Engineer: The binder, a nanobody, covers a surface where helices, strands and loops of the target meet: a greasy patch edged by arginines on one side and by an acidic, polar stretch on the other. The target is the DUF6950 domain-containing protein from Sphingomonas.
Target sequence: MTRRVDWEHRLADYLDSVRTKRYAFGSHDCMMHAANAVKAMTGTDYARGLRRKYRSMASGIRLLREIGFDSIPALVTAKLGDQIPPALARRGDIVLFEGSTGVAMTDFAYFVGNVEGEPEGLVRVPRAQWEGAWRVT
Starting binder: QVQLQESGGGLVQAGGSLRLSCAASGSIPDDYLMTWYRQAPGKQREWVATMIDPDDSLYASSVEGRFTLSRDNAKNTVYLQMNSLKPEDTAVYYCNLWAGPRRYWGQGTQVTVSS

The two are predicted to dock like this:
């Protein structure tokens, strides 16, 4: 899979469309967010077979186990290749933080989550906190 | 708000056993995963085990067969029974509660396994 020529515009459109979207297992969650961003940038949906197949934390992890993965990072590695150092991640790459995945901007990454006192939506995780990354080519 | 408190760490000889506890308090969500991680000095934090529900748990290959998760629902407490301990199990053990968009961490408990 490769980024489309207009990937920056498509990524921005995706992020705008989900900026305040509520968490929803199987469509907009810690696993699907990264896949949706990759789909926007490349046109390829690496999570096609997983989409809307689970409705809880428990059923999500069981689905991963059924298809051979014990974690979200393991799934992403199988789809995007080996992790790279987070320092080498660039805008549009996928990044790891506390078992879930987000999409890199310049100095932070957007993850699905809540900040206390803020509307539900995307949260920013500073580059210094990234634990790993995957290149989106 | 969820608060997690680990306990049960300590010093033990190789081949020995310890039981770690993770007590949860506060506004505990209905749907969550409880996970143990560990971190040895100078190393990245390592996944140890996840309780999906009381009858279904996952373990890292390095601990499978030696570590067992269990739960006391009345106390909102998850236990990690660690048997046949090895020096390489020496680490600070952290429990984690992951509920949808939110994660909560305990402060950790030290486990030291002497040879």
């Amino acid at each position: 899979m490769t980024r489309r020529v207009d990937w920056e515009h498509r990524l921005a459109d995706y992020l705008d469309s989900v900026r305040t979207k509520r968490y929803a297992f199987g469509s907009h969650d810690c696993m699907m967010h990264a896949a949706n961003a990759v789909k926007a940038m490349t046109g390829t949906d690496y999570a096609r077979g997983l989409r809307r197949k689970y409705r809880s934390m428990a059923s999500g992890i069981r689905l991963l186990r059924e298809i051979g993965f014990d974690s979200i990072p393991a799934l992403v590695t199988a789809k995007l290749g080996d992790q790279i150092p987070p320092a080498l991640a660039r805008r549009g790459d996928i990044v790891l933080f506390e078992g879930s995945t987000g999409v890199a901007m310049t100095d932070f990454a957007y993850f699905v989550g809540n900040v206390e006192g803020e509307p539900e939506g995307l949260v920013r995780v500073p580059r210094a906190q990234w634990e790993g990354a995957w290149r989106v080519t | 708000q969820v608060q997690l408190q680990e306990s049960g760490g300590g010093l033990v000889q190789a081949g020995g056993s310890l039981r770690l506890s993770c007590a949860a308090s506060g506004s505990i969500p209905d749907d969550y995963l409880m996970t143990w991680y560990r971190q040895a000095p100078g190393k990245q934090r390592e996944w140890v085990a996840t309780m999906i529900d009381p009858d279904d748990s996952l373990y890292a290959s390095s601990v499978e067969g030696r570590f067992t998760l269990s739960r006391d629902n009345a106390k909102n407490t998850v236990y990690l029974q660690m048997n046949s301990l090895k020096p390489e199990d020496t680490a600070v053990y952290y429990c984690n509660l992951w509920a949808g968009p939110r994660r909560y961490w305990g402060q950790g408990t030290q486990v030291t396994v002497s040879s």

Analyst: Residues are numbered sequentially along each chain. In the starting model, CDR1 and CDR2 lie over target M57, A58, I61, R62 and R65, while CDR3 reaches target Y23, C30, E98, G99, S100 and G113. The structures are models too, and every effect on binding discussed here comes from a computed interface score, not from an experiment.

Engineer: Trial 1 is R102F. R102 sits in the binder's CDR3 and only grazes target N114. Is the swap favourable for binding?

Analyst: Neutral, by prediction: neither favourable nor harmful, so the starting design stays the parent. F102 now rests against target N114. An aromatic ring probably gains little from a polar asparagine, as it cannot answer it with a hydrogen bond.

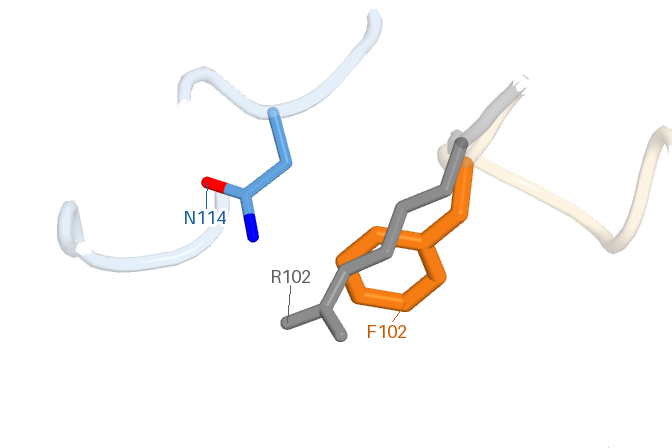
R102F in close-up, with the old side chain gray, the new one orange and target N114 blue. Dashes in these pictures mark polar contacts in a single prediction; the text goes by what most predictions agree on, which may be fewer bonds.

Engineer: Trial 2 is W98K, also in CDR3. W98 lies against target C30, M57, G99 and S100. How would the swap change the interaction?

Analyst: It is predicted to weaken it, and the parent is kept. The model no longer places the binder with confidence, so there are no new contacts to interpret. A likely reason is that a charged, flexible lysine replaces a broad aromatic side chain in a partly greasy site.

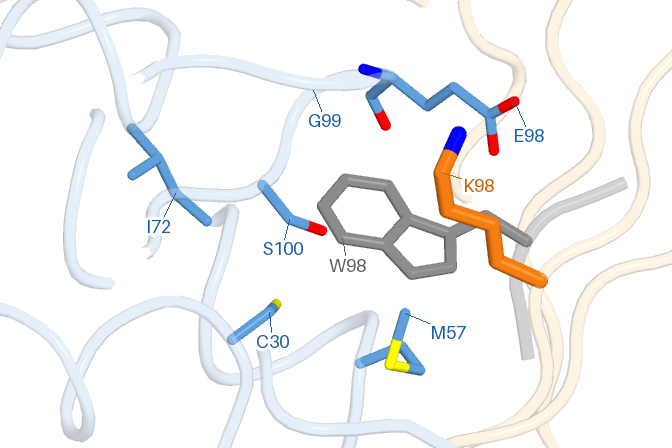
W98K in close-up, with target C30, M57, I72, E98, G99 and S100.

Engineer: Trial 3 returns to R102, still grazing target N114, with R102N. Would this variant bind less well than the parent?

Analyst: No, it is predicted to bind better, and R102N becomes the parent. N102 forms a hydrogen bond with target N114, and the neighbouring binder residue P101 now packs against N114 as well. The likely gain is a polar side chain meeting a polar partner, which the arginine and phenylalanine both fail to do here.

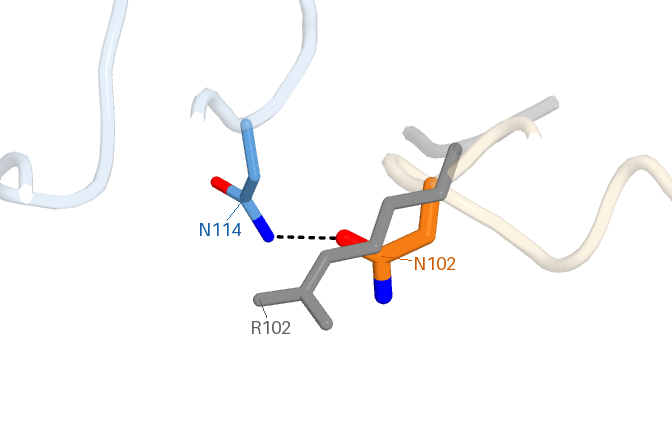
R102N in close-up, with target N114.

Engineer: Trial 4 is P101A. In CDR3, P101 packs against target Y23, G113 and N114, and its backbone hydrogen-bonds to the backbone of N114. Is the complex more or less stable with the swap?

Analyst: Less stable, according to the prediction, so the parent stands. A101 still touches target Y23 and G113, but both contacts with N114 disappear. So does a hydrogen bond between binder Q1 and target E116. The smaller side chain probably covers less of the surface.

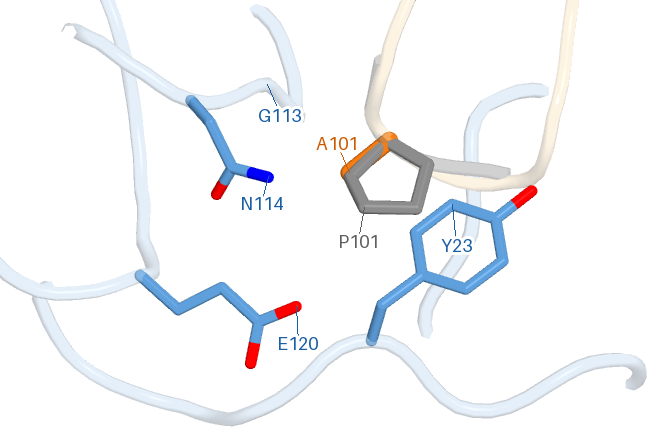
P101A in close-up, with target Y23, G113, N114 and E120.

Engineer: Trial 5 is P101R, at the same proline with the same contacts to target Y23, G113 and N114. Is it a favourable change?

Analyst: Neither favourable nor harmful, as predicted, and the parent remains. R101 keeps the proline's contacts and adds a salt bridge to target E120 and a side-chain hydrogen bond to N114. Binder N102 also packs on N114, while the Q1 bond to target E116 is lost. The contacts don't explain why so much added bonding brings no predicted gain.

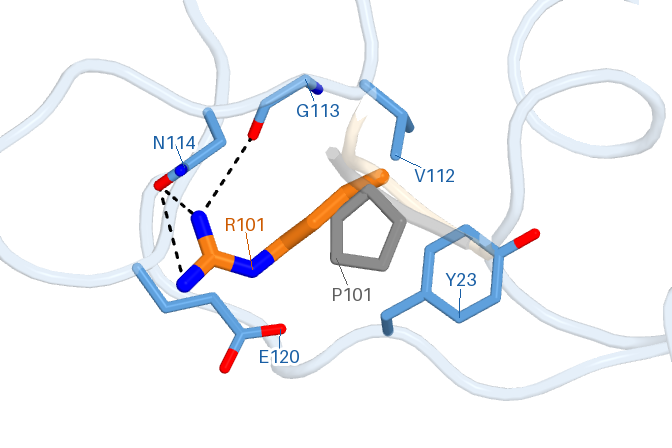
P101R in close-up, with target Y23, V112, G113, N114 and E120.

Engineer: Trial 6 is Y32D, in CDR1. Y32 makes only a light contact with target M57. What would the swap do to the interaction?

Analyst: The prediction is that it weakens it, so the parent is unchanged. D32 has no lasting contact with the target, although binder R45 picks up a salt bridge to target E98. Losing the aromatic bulk near M57 may matter, but such a light contact explains the result only in part.

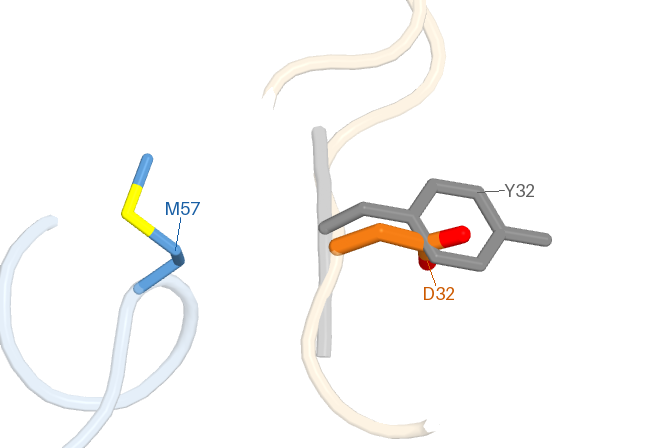
Y32D in close-up, with target M57.

Engineer: Trial 7 is R103K, in CDR3. R103 packs on target E98, forms a salt bridge with it, and hydrogen-bonds to its backbone and to target S100. Would the variant bind less well than the parent?

Analyst: No, better, by prediction, and R103K joins R102N in the new parent. K103 hydrogen-bonds to the backbone of target F97 and E98, still packs on E98 and keeps its bond to S100. The salt bridge is no longer listed, and Q1 loses its bond to target E116. Lysine does keep a positive charge beside the acidic E98, but the contacts alone don't show why it should beat arginine.

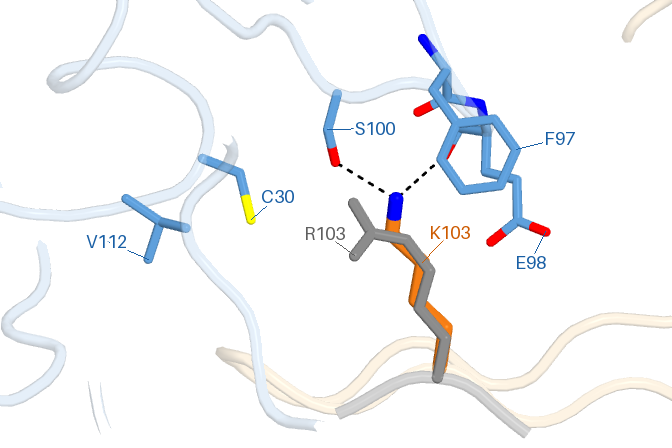
R103K in close-up, with target C30, F97, E98, S100 and V112.

Engineer: Trial 8 is P101G. P101 still packs on target Y23, G113 and N114, with its backbone bonded to that of N114. Does the swap make the complex more or less stable?

Analyst: Less stable, the model predicts, and the parent holds. G101 keeps the backbone hydrogen bond to target N114 but loses all the packing. That bond alone seems not to be enough; the position probably needs a side chain to cover the target.

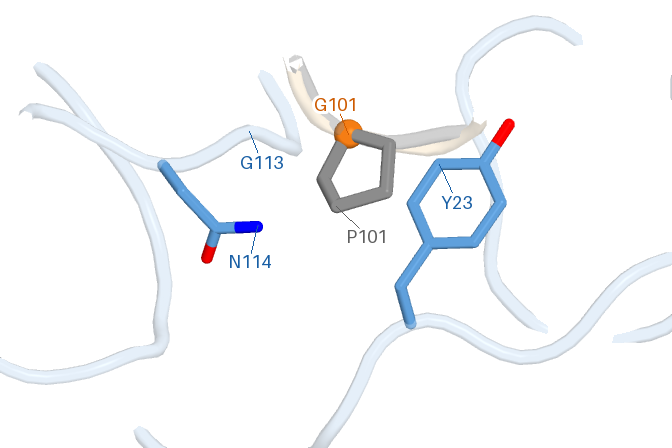
P101G in close-up, with target Y23, G113 and N114.

Engineer: Trial 9 is W98A. W98 packs on target C30, M57, G99 and S100. Is the swap favourable for binding?

Analyst: Unfavourable, by prediction, so the parent stays. A98 just brushes target M57. The loss spreads: binder L58 no longer packs on target I61, and K103 loses its packing on E98 and its bond to the backbone of F97. As with the lysine, the broad aromatic surface is gone, which is the likely cause.

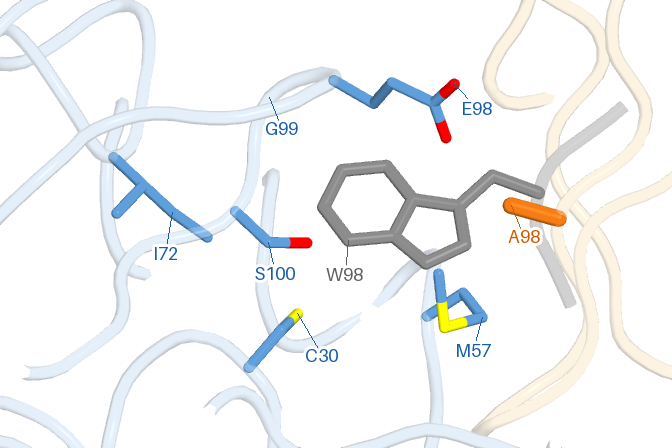
W98A in close-up, with target C30, M57, I72, E98, G99 and S100.

Engineer: Trial 10 is G100T. This CDR3 glycine lies close to target Y23, F25, C30 and M57, touching each only lightly. How would the swap change the interaction?

Analyst: It is predicted to weaken it severely, and the parent is kept. T100 actually packs on target Y23, F25 and M57, and binder W47 gains a contact with target D70. But P101 loses its backbone hydrogen bond to target N114. Perhaps the added bulk is poorly tolerated where the loop runs so close to the target.

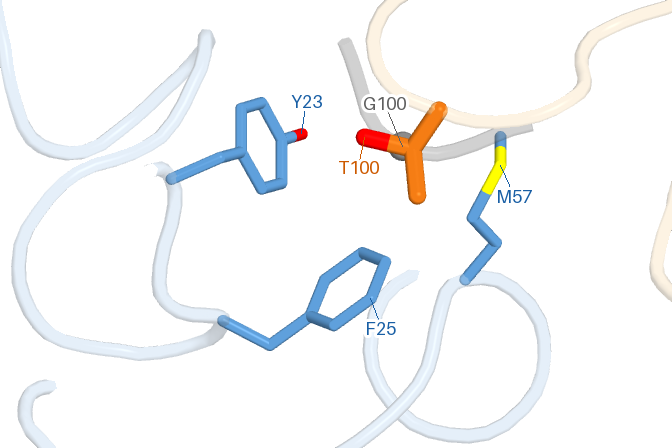
G100T in close-up, with target Y23, F25 and M57.

Engineer: Trial 11 is L58M, in CDR2. L58 packs on target I61 and R65. Would the variant bind less well than the parent?

Analyst: No, it is expected to bind better, and L58M is carried forward with R102N and R103K. M58 keeps its packing on target R65 and reaches D70, giving up I61. Methionine's longer, more flexible side chain probably suits this edge of the site.

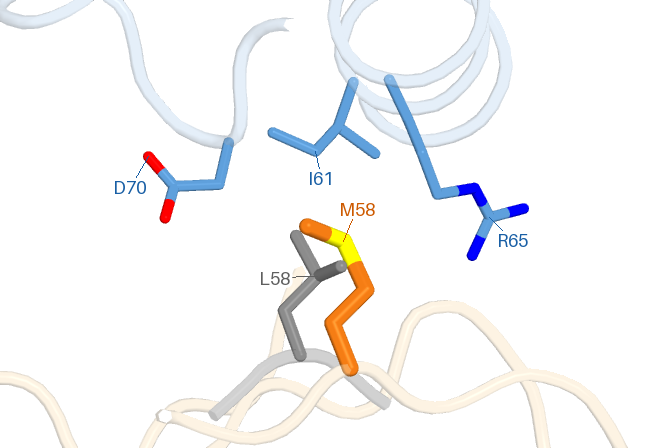
L58M in close-up, with target I61, R65 and D70.

Engineer: Trial 12 is D56E, also in CDR2. D56 forms salt bridges with target R62 and R65. Is the complex more or less stable with glutamate there?

Analyst: Less stable, in the prediction, so the parent stands. E56 keeps the salt bridge to target R62 but loses the one to R65. The charge is the same, so the extra length is the likely problem.

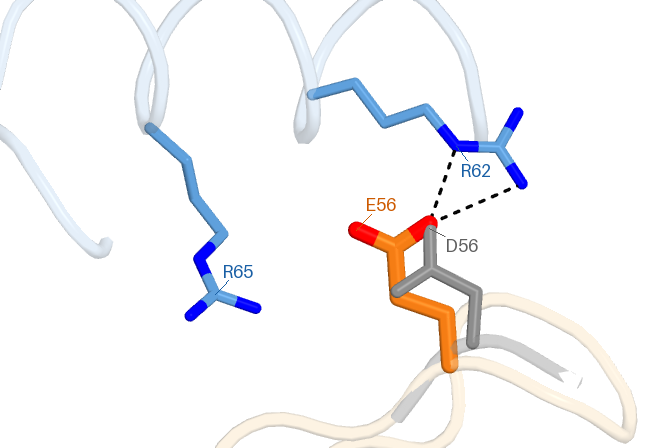
D56E in close-up, with target R62 and R65.

Engineer: Trial 13 is Y32G, back at the CDR1 tyrosine that lightly touches target M57. Is it a favourable change?

Analyst: No, the prediction is unfavourable, and the parent remains. G32 has no lasting contact with the target, and its neighbour D31 loses its packing on target S56 and M57 and its hydrogen bond to the backbone of M57. Glycine is flexible, so the loop may hold D31 less firmly.

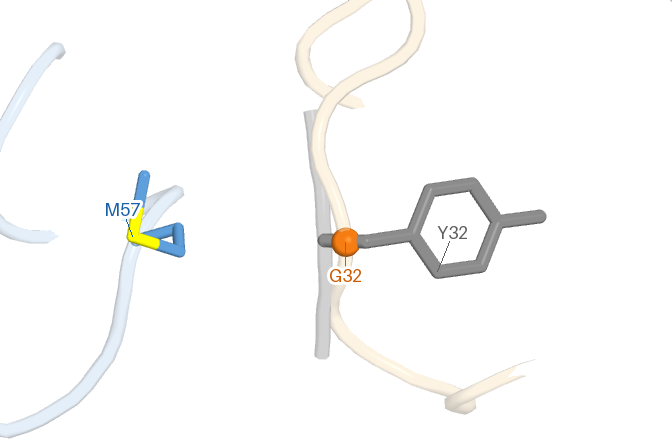
Y32G in close-up, with target M57.

Engineer: Trial 14 is L33S, in CDR1. L33 packs on target M57 and I61. What would the swap do to the interaction?

Analyst: It would weaken it, by prediction, and the parent is unchanged. S33 only lightly touches the same two target residues. A small polar side chain is likely a poor match for a greasy patch.

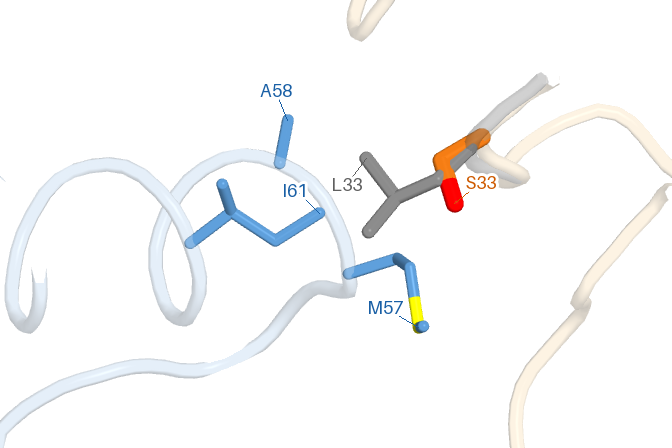
L33S in close-up, with target M57, A58 and I61.

Engineer: Trial 15 is I52T, in CDR2. I52 packs on target A58, I61 and R62. Would the variant bind less well than the parent?

Analyst: Yes, far less well, as modelled, so the parent holds. T52 keeps only target I61. Binder L33 also loses its packing on I61, and D56 its salt bridge to target R62. Threonine is smaller and more polar than isoleucine, which probably leaves the greasy patch poorly covered.

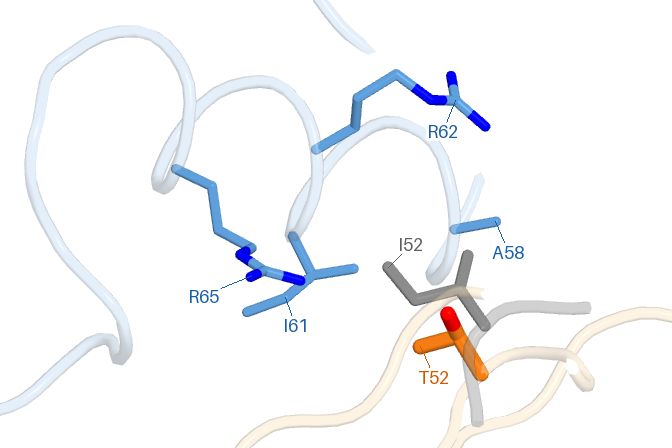
I52T in close-up, with target A58, I61, R62 and R65.

Engineer: Trial 16 is L33F. L33 packs on target M57 and I61. Does phenylalanine make the complex more or less stable?

Analyst: Much less stable, by prediction, and the parent stays as it is. F33 packs on target M57, A58 and I61, and binder M58 gains I61, but I52 loses its contact with R62. More contact comes with a worse prediction, so the larger ring may be crowding its neighbours.

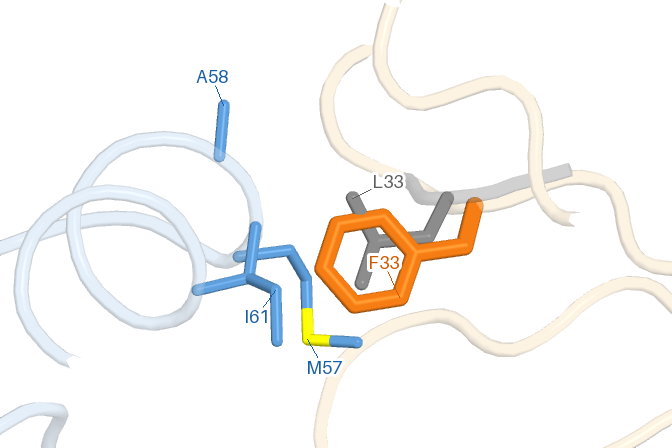
L33F in close-up, with target M57, A58 and I61.

Engineer: Which design is the best overall, then?

Analyst: The one carrying R102N + R103K + L58M. It is predicted to bind far better than the starting design, and its interface is modelled with confidence.
Final binder: QVQLQESGGGLVQAGGSLRLSCAASGSIPDDYLMTWYRQAPGKQREWVATMIDPDDSMYASSVEGRFTLSRDNAKNTVYLQMNSLKPEDTAVYYCNLWAGPNKYWGQGTQVTVSS

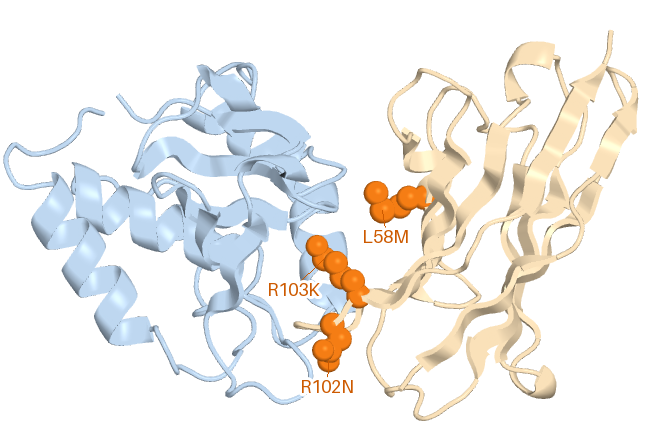
The whole final complex, with the target pale blue, the binder pale orange and the side chains that differ from the start as orange spheres.

Engineer: So what does this target want from a binder?

Analyst: The predictions favor a greasy centre. L33 and I52 cover target M57, A58 and I61, and both need a mid-sized, greasy side chain: serine or phenylalanine at 33 does worse, as does threonine at 52. W98 should stay a broad aromatic, since neither lysine nor alanine replaces it.

Around that centre, charge and reach matter. D56 pairs with target R62 and R65, and the longer glutamate is a poorer fit. D53 also pairs with R62, though no swap tests it. At 58, methionine is favored over leucine. At 103, lysine is favored over arginine beside target E98, for reasons the contacts leave open.

On the CDR3 side, asparagine at 102 answers target N114 with a hydrogen bond. P101 needs a side chain with some cover: alanine and glycine fall short, while arginine merely matches proline. G100 is best left small, judging by threonine alone. Y32 is worth keeping too, as aspartate and glycine both do worse, even though its own contact is slight. Above all, avoid polar or undersized side chains over the greasy patch, and don't assume that extra contacts mean tighter predicted binding.